Designing a minibinder against a four helix bundle protein

The target was a four helix bundle protein with this sequence: MYQDLKVYQSAMGLCVVVYRITTGFPRIERFGLVSQMRRAAVSVSSNVAEGAERHSLKEQLRFYYIARGSITELKTQLDLSQRLGYICQDSVNVTNETYKLLNGLIRSVNYRIKQQAEPVTSNQ

The starting minibinder had this sequence: DDDELEAAFQKLPKKTRRAYRRVADDLLDALKEAGVTAGTDDPEDQKAFQKEVRKDVKRAFLAGQSQ

The predicted pose of the binder on its target:
Amino acid sequence: MYQDLKVYQSAMGLCVVVYRITTGFPRIERFGLVSQMRRAAVSVSSNVAEGAERHSLKEQLRFYYIARGSITELKTQLDLSQRLGYICQDSVNVTNETYKLLNGLIRSVNYRIKQQAEPVTSNQ
Amino acid sequence: DDDELEAAFQKLPKKTRRAYRRVADDLLDALKEAGVTAGTDDPEDQKAFQKEVRKDVKRAFLAGQSQ
Repeated sequence: MYQDLKVYQSAMGLCVVVYRITTGFPRIERFGLVSQMRRAAVSVSSNVAEGAERHSLKEQLRFYYIARGSITELKTQLDLSQRLGYICQDSVNVTNETYKLLNGLIRSVNYRIKQQAEPVTSNQ
Repeated sequence: DDDELEAAFQKLPKKTRRAYRRVADDLLDALKEAGVTAGTDDPEDQKAFQKEVRKDVKRAFLAGQSQ
């Protein structure tokens, strides 16, 4: 539970950064990269929150994998934005902290699933 | 379109719609504190920006349900 709050707060910070840097994008990108990047960033926070509300560890993982896919999508879009000259090199790595925290959370949930599935099945 | 988005959103469980409201409010508050706005002082542009942020969050919750 506390671990999910760290990832959620990191994901919200990522959203703010993405909204801020895409404000400077050319108007031609308003319904292209701007819209796509903002939706990908918001997807990270939203799916972390949705997963954290689930009682089933397997359902939590499903949402956390969706969030991780959104980070990967956003990273690709940041790389493209840098190549197009819309953002500086430093901005390409803004996903790193959230990705690291999310991978740690996914590992923790996977470990808990393996422990519960083996003993719960044999004991009950 | 906006009407289709809202109709699909209203089909979500009440608990999920509460989580949406929390995330949307948290994001809008964070954007405001960071000074991220519509880029103009026009009240209608500010309302449109906030509406688009809420729609981005709604779409994220709907996509999560379909996966």

No measurements enter this account; every structure and every outcome was predicted by computation.

The first candidate made two changes to the binder, Asp26→Glu in helix 2 and Asp56→Gly in helix 3. Asp26 had hydrogen-bonded to target Tyr8, while Asp56 had bonded to target Tyr19, lain against Val42 and formed a salt bridge with Arg39. Predicted binding after these changes was weaker. Glu26 kept its bond, but Gly56 only grazed target Val42, so the lost polar contacts were a plausible cause. The starting design remained the parent sequence, the best so far and the base for the next changes.

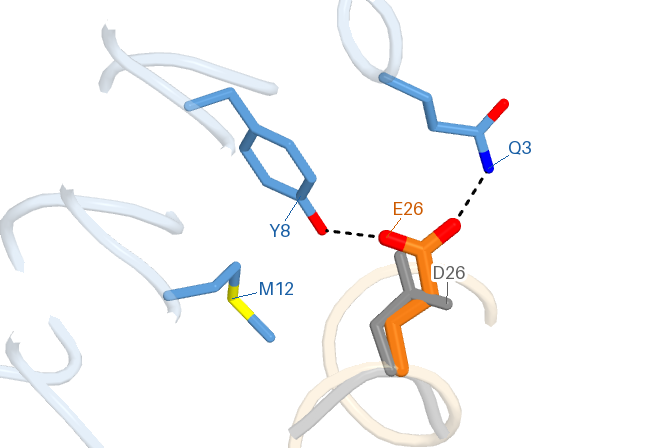
Asp26→Glu near target Gln3, Tyr8 and Met12, with the old side chain gray, the new one orange and target residues blue. Dashes in these pictures mark polar contacts in a single prediction; a bond that most other predictions lack is treated as absent in the text.

Next came Arg22→Ser and Ala34→Leu in helix 2. Arg22 had brushed target Tyr8 and Glu53, and Ala34 target Val16 and Arg20. Computed affinity for the target was reduced. Ser22 hydrogen-bonded to target Tyr2 and Gln3, and Leu34 rested on target Val16, gains that did not explain the result.

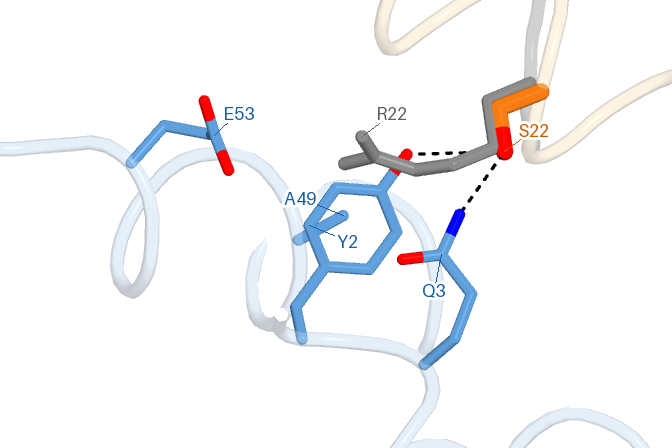
Arg22→Ser beside target Tyr2, Gln3 and Glu53.

The third candidate paired Val36→Asp with Gly64→Glu. Val36, in a loop, had covered target Tyr19 and Arg20, and the Gly64 backbone had bonded to target Arg62. The pair was a predicted setback. Asp36 made no lasting contact, and Glu64 bonded to target Ser46 and Asn47 but sat near Glu50. Either lost packing or repulsion between the acids could have been responsible.

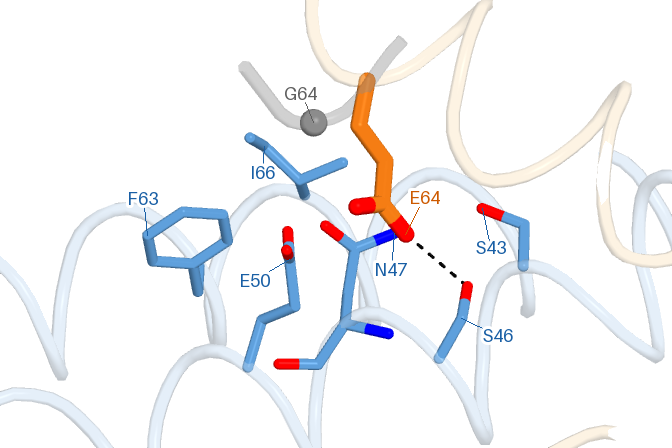
Gly64→Glu among target Ser46, Asn47 and Glu50.

Leu27→Ser and Leu31→Tyr altered helix 2, where Leu27 had lain against target Met12 and Cys15, and Leu31 against target Val16 and Tyr19. Modelled binding afterward was far weaker. Ser27 reached only Met12, Tyr31 shifted to Cys15 and Val16, and binder Val53 and Asp56 lost contacts with Tyr19. This largely nonpolar patch probably fitted the leucines better.

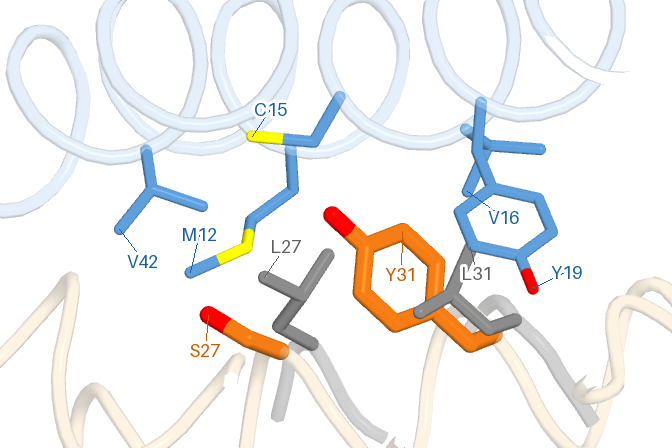
Leu27→Ser and Leu31→Tyr facing target Met12, Cys15, Val16 and Tyr19.

The fifth candidate combined Arg22→Phe, Leu27→Phe and Phe49→Leu. Arg22 had been peripheral, Leu27 had met target Met12 and Cys15, and Phe49 in helix 3 had leaned on target Tyr19. Predicted affinity was greatly reduced. Phe22 made little contact, Leu49 still met Tyr19, and Phe27 spread onto target Val16, Tyr19 and Val42, while binder Val23 left target Tyr8. The larger ring at 27 may have disturbed how the helix sat, though no change was isolated.

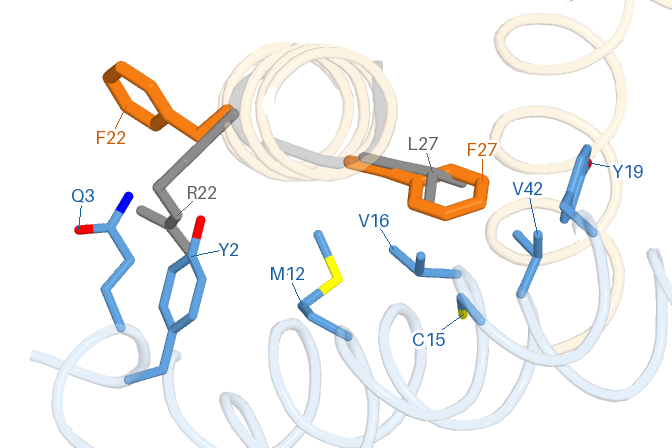
Leu27→Phe and Arg22→Phe with target Tyr2, Met12, Cys15 and Tyr19.

Ala34→Ile and Val36→Ile enlarged neighboring side chains, the first of which had skimmed target Val16 and Arg20 while the second covered Tyr19 and Arg20. This was likely a setback. Ile34 settled on Val16 and Ile36 kept the valine's partners, so the contacts offered no clear reason.

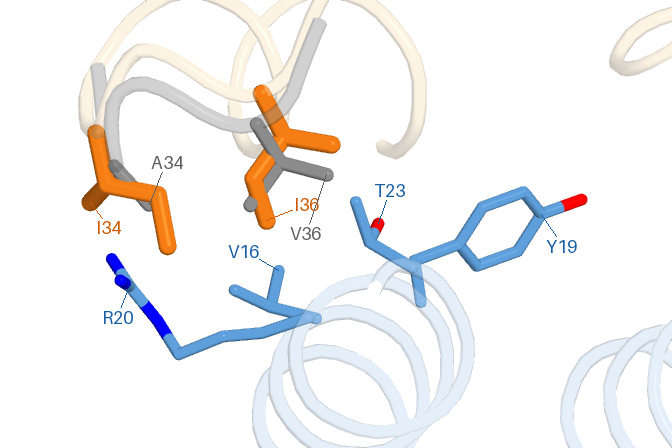
Ala34→Ile and Val36→Ile near target Val16, Tyr19 and Arg20.

The seventh candidate carried Arg59→His and Gly64→Ala in helix 3. Arg59 had lain against target Arg39, another positive residue, and the Gly64 backbone had bonded to target Arg62. Predicted binding after these changes was stronger. His59 hydrogen-bonded to Arg39, and Ala64 lightly touched the surface around target Phe63. A mostly neutral histidine probably relieved repulsion, and alanine generally stabilizes a helix better than glycine, but their shares could not be separated. Both entered the parent sequence.

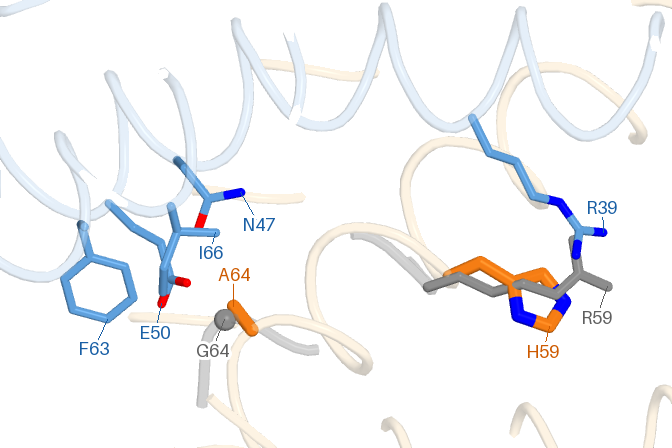
Arg59→His and Gly64→Ala with target Arg39, Asn47, Phe63 and Ile66.

Thr16→Asn, Val36→Met and Val57→Met followed. Thr16 had hydrogen-bonded to target Glu50, Val36 had covered target Tyr19 and Arg20, and Val57 had met target Val42. Computed affinity was reduced. Asn16 lost the bond, whereas both methionines kept the valines' partners. The missing bond or the cost of ordering long, flexible side chains may have mattered.

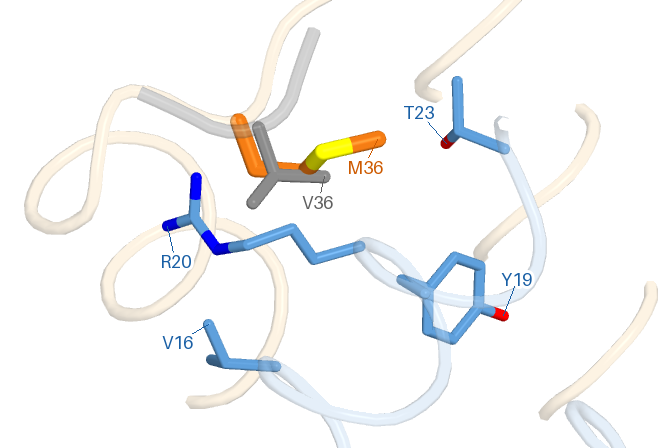
Val36→Met beside target Val16, Tyr19 and Arg20.

The ninth candidate made Phe49→Tyr, Val53→Thr and Asp56→Glu. All three original residues had contacted target Tyr19, and Asp56 had also paired with target Arg39. The set was a predicted setback. Tyr49 and Thr53 stayed on Tyr19, and Glu56 kept the salt bridge but lost the Tyr19 bond, while binder His59 lost its bond to Arg39. The longer acid, or added polarity around the ring, perhaps fitted less well.

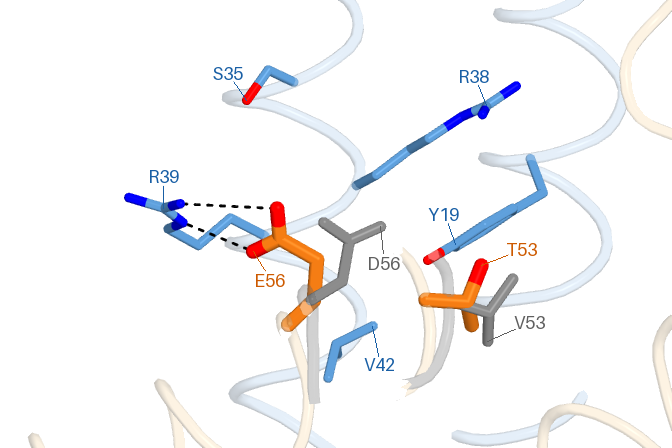
Asp56→Glu and Val53→Thr near target Tyr19, Arg39 and Val42.

Gln50→Glu and Gln65→His replaced helix 3 residues that had no persistent target contact. Expected binding was about the same, and the parent sequence was kept. Glu50 of the binder stayed unengaged. His65 bonded to the target's Glu50, a gain possibly offset as binder Gln67 left target Ile66.

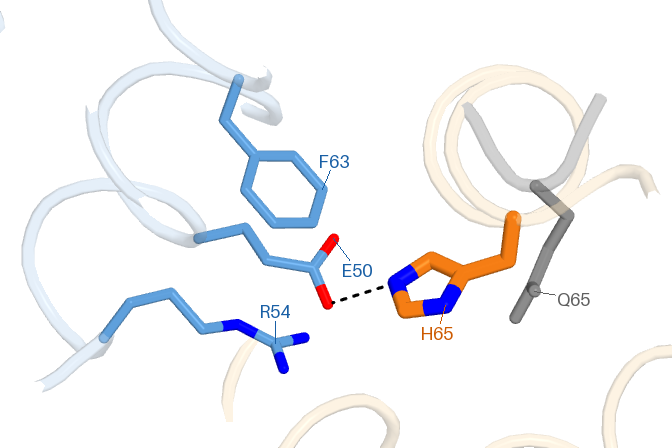
Gln65→His with target Glu50, Arg54 and Phe63.

The eleventh candidate joined Ala19→Leu, Arg22→Lys and Asp56→Pro. Ala19 had grazed target Tyr2, Arg22 had rested on it, and Asp56 had bonded to target Tyr19 and Arg39. Predicted affinity was essentially unchanged, and nothing was adopted. Leu19 nestled among target Tyr2, Ala49, Glu50 and Glu53, Lys22 made little contact, and Pro56 lay on target Arg39 and Val42 without the aspartate's bonds. A gain at 19 may have balanced a loss at 56.

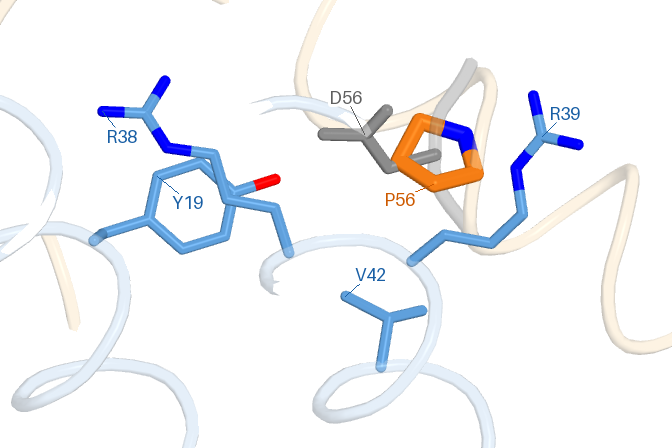
Asp56→Pro facing target Tyr19, Arg39 and Val42.

Ala19→Leu was then combined with Leu27→Glu and Gln67→Glu. Ala19 had skimmed target Tyr2, Leu27 had covered target Met12, Cys15 and Tyr19, and the terminal Gln67 had met target Ile66. This was likely a wash, and the parent sequence stood. Leu19 made the same contacts as before, Glu27 lay along target Met12, Cys15 and Val42, and Glu67 stayed on Ile66. Leu19 could have masked a cost of putting charge on a nonpolar patch.

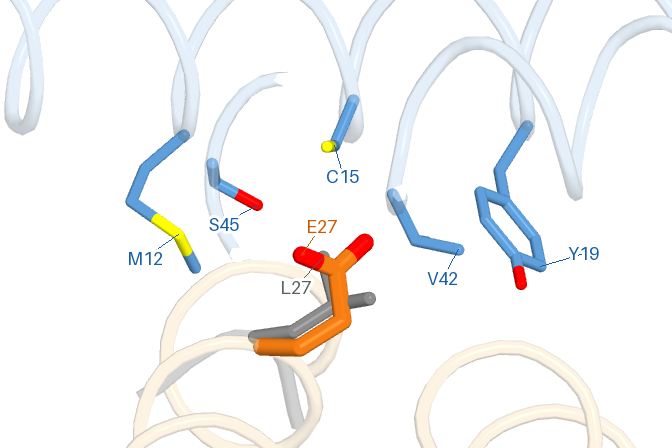
Leu27→Glu among target Met12, Cys15, Tyr19 and Val42.

The thirteenth candidate carried Lys15→Arg, Leu27→Phe and Leu31→Lys. Lys15 had brushed target His55, and the leucines had together covered target Met12, Cys15, Val16 and Tyr19. Modelled binding was much weaker. Arg15 approached the like-charged target Arg54, Phe27 again spread widely, and Lys31 scarcely reached the patch. Repulsion, crowding and lost nonpolar packing were all possible causes.

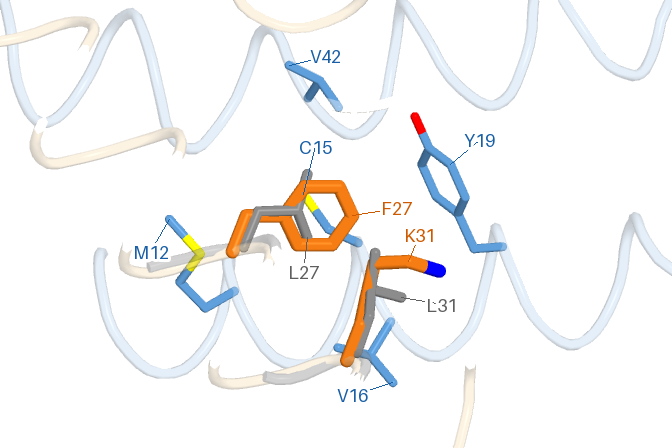
Leu27→Phe and Leu31→Lys against target Met12, Cys15, Val16 and Tyr19.

Lys15→Thr, Asp56→Tyr and Phe61→Asn came next. Lys15 had been near target His55, Asp56 had bonded to target Tyr19 and Arg39, and Phe61 had lain over target Ser46. Computed affinity was sharply reduced. Thr15 had no stable partner, Tyr56 leaned on target Arg38, Arg39 and Val42 without the polar bonds, and Asn61 made only glancing contact. The two losses along helix 3 probably added up.

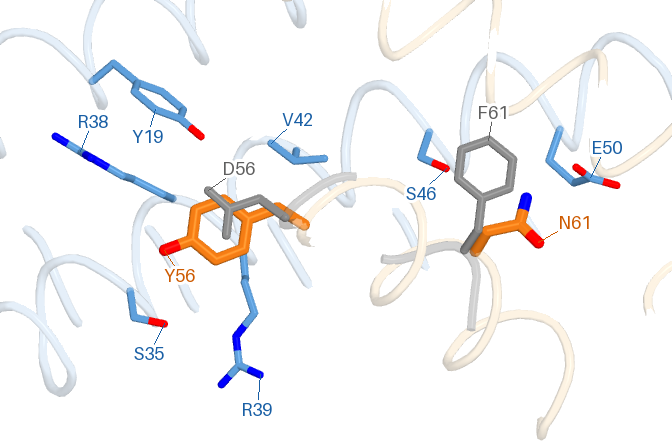
Asp56→Tyr and Phe61→Asn with target Tyr19, Arg39, Val42 and Ser46.

The fifteenth candidate made Asp26→Glu, Leu31→Phe and Phe61→Trp. Asp26 had bonded to target Gln3 and Tyr8 and touched Met12, Leu31 had met target Val16 and Tyr19, and Phe61 target Ser46. The set was a predicted setback. Glu26 kept the bonds but packed less, and both new rings extended their reach, while binder Val36 left Tyr19. Extra bulk at 31 may have displaced the neighboring loop.

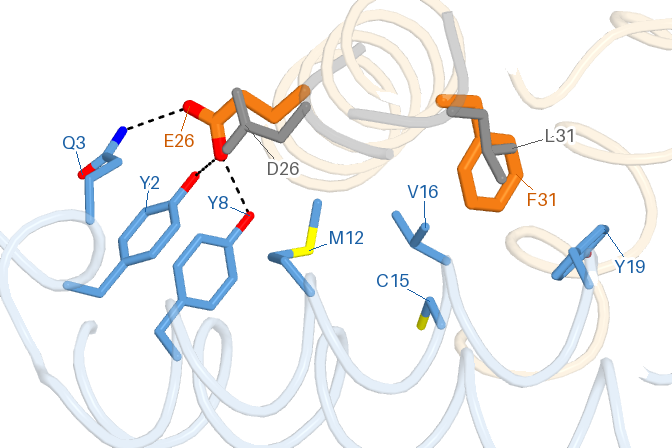
Asp26→Glu and Leu31→Phe near target Gln3, Tyr8, Val16 and Tyr19.

Asp3→Glu, Arg18→Lys and Ala19→Leu were tried together. Asp3 in helix 1 and Arg18 in helix 2 had no regular target partner, and Ala19 had grazed target Tyr2. Predicted binding afterward was stronger. Glu3 and Lys18 remained unengaged, while Leu19 fitted against target Tyr2, Ala49, Glu50 and Glu53. Leucine covering the ring, the alanine and the glutamates' carbon stems was the likeliest reason, although it was never tested alone. All three changes entered the parent sequence.

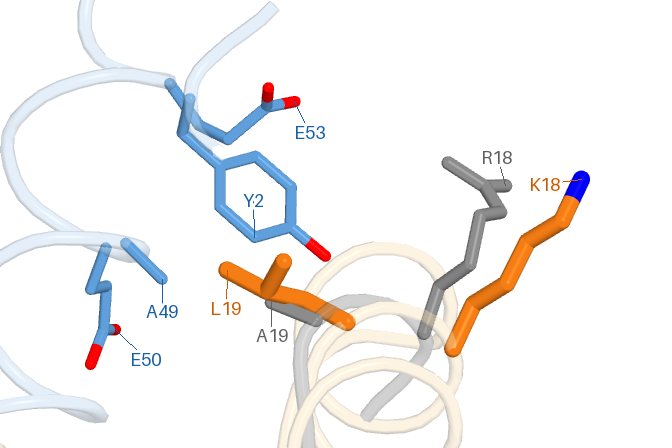
Ala19→Leu and Arg18→Lys with target Tyr2, Ala49, Glu50 and Glu53.

The seventeenth candidate combined Arg22→Lys, Lys58→Met and Gln65→His. Arg22 had brushed target Tyr2, Lys58 had no lasting contact, and Gln65 had by now bonded to target Glu50. Expected affinity was about unchanged, and none was retained. Lys22 and Met58 stayed peripheral and His65 preserved the bond, which suggested an exchange of near equivalents.

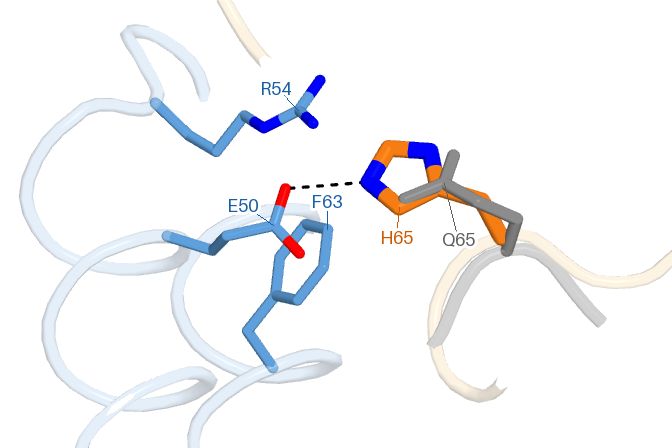
Gln65→His beside target Glu50, Arg54 and Phe63.

Arg22→Lys was also paired with Asp26→Gly. Arg22 had skimmed target Tyr2, and Asp26 had bonded to target Gln3 and Tyr8 and rested on Met12. The pair was likely a wash, leaving the parent sequence in place. Lys22 still skimmed Tyr2, and Gly26 gave up the bonds. These apparently added little, as often happens when water can replace a polar partner.

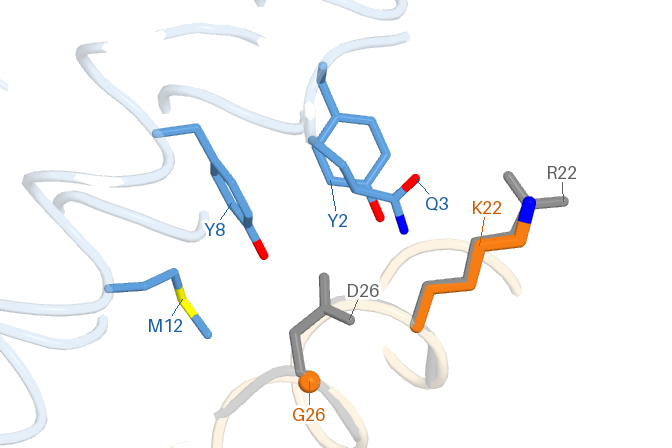
Asp26→Gly and Arg22→Lys near target Tyr2, Gln3, Tyr8 and Met12.

The nineteenth candidate carried Leu19→Asn, Val57→Lys and Gln65→Lys. Leu19 had sat among target Tyr2, Ala49, Glu50 and Glu53, Val57 had met target Val42, and Gln65 had bonded to target Glu50. Modelled binding was far weaker. Asn19 kept only faint contact, Lys57 stayed on Val42 and bonded to target Ser45 and Ser46, and Lys65 disengaged. Lost packing at 19 and a partly buried charge at 57 were plausible contributors.

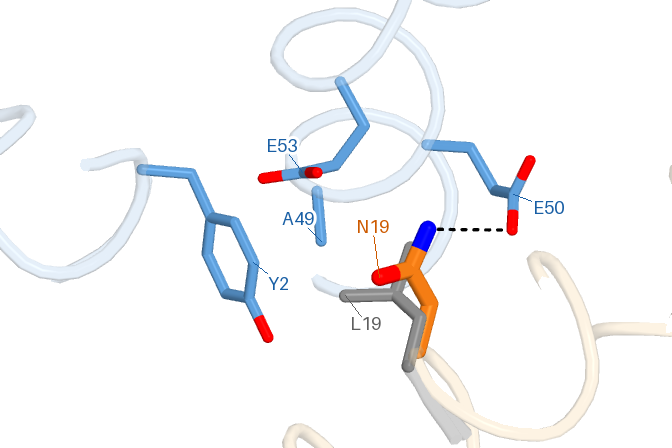
Leu19→Asn among target Tyr2, Ala49, Glu50 and Glu53.

The best design was therefore the sixteenth candidate, carrying Asp3→Glu, Arg18→Lys, Ala19→Leu, Arg59→His and Gly64→Ala. It was predicted to bind far better than the start, with a confidently modelled interface.

Its sequence was: DDEELEAAFQKLPKKTRKLYRRVADDLLDALKEAGVTAGTDDPEDQKAFQKEVRKDVKHAFLAAQSQ

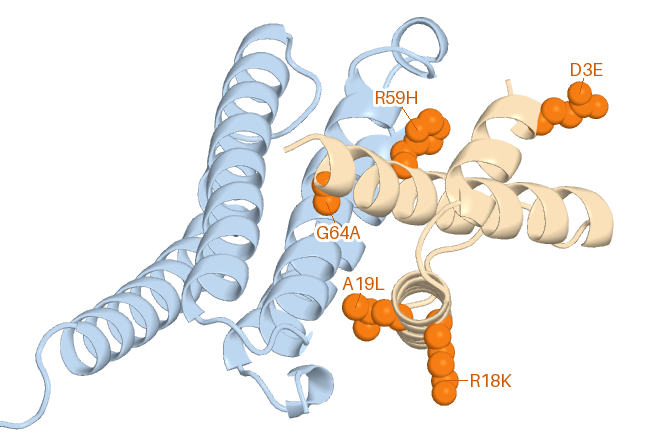
The final complex, with the target pale blue, the binder pale orange and side chains that differ from the start as orange spheres.

Because changes always came in groups, the preferences at single positions were inferences. The predictions favored a nonpolar center of moderate bulk: binder Leu27, Leu31 and Val36 over target Met12, Cys15, Val16, Tyr19 and Arg20, with binder Phe49 and Val53 also on Tyr19. Binder Val57, Ala60 and Phe61 continued this surface across target Val42, Ser43 and Ser46, and leucine at binder position 19 suited the site between target Tyr2 and Ala49.

Around that center, the predictions favored a short acid at binder position 56 to link target Tyr19 and Arg39, a mostly neutral hydrogen-bonding histidine at 59 beside Arg39, and a small alanine at 64 against target Phe63. They tolerated lysine at binder position 22, glycine at 26 and histidine at 65. They disfavored candidates with aromatic rings at binder positions 27 or 31, replacements for Val36 or Phe61, polar residues at 19, 31 or 57, or like charges facing each other across the interface.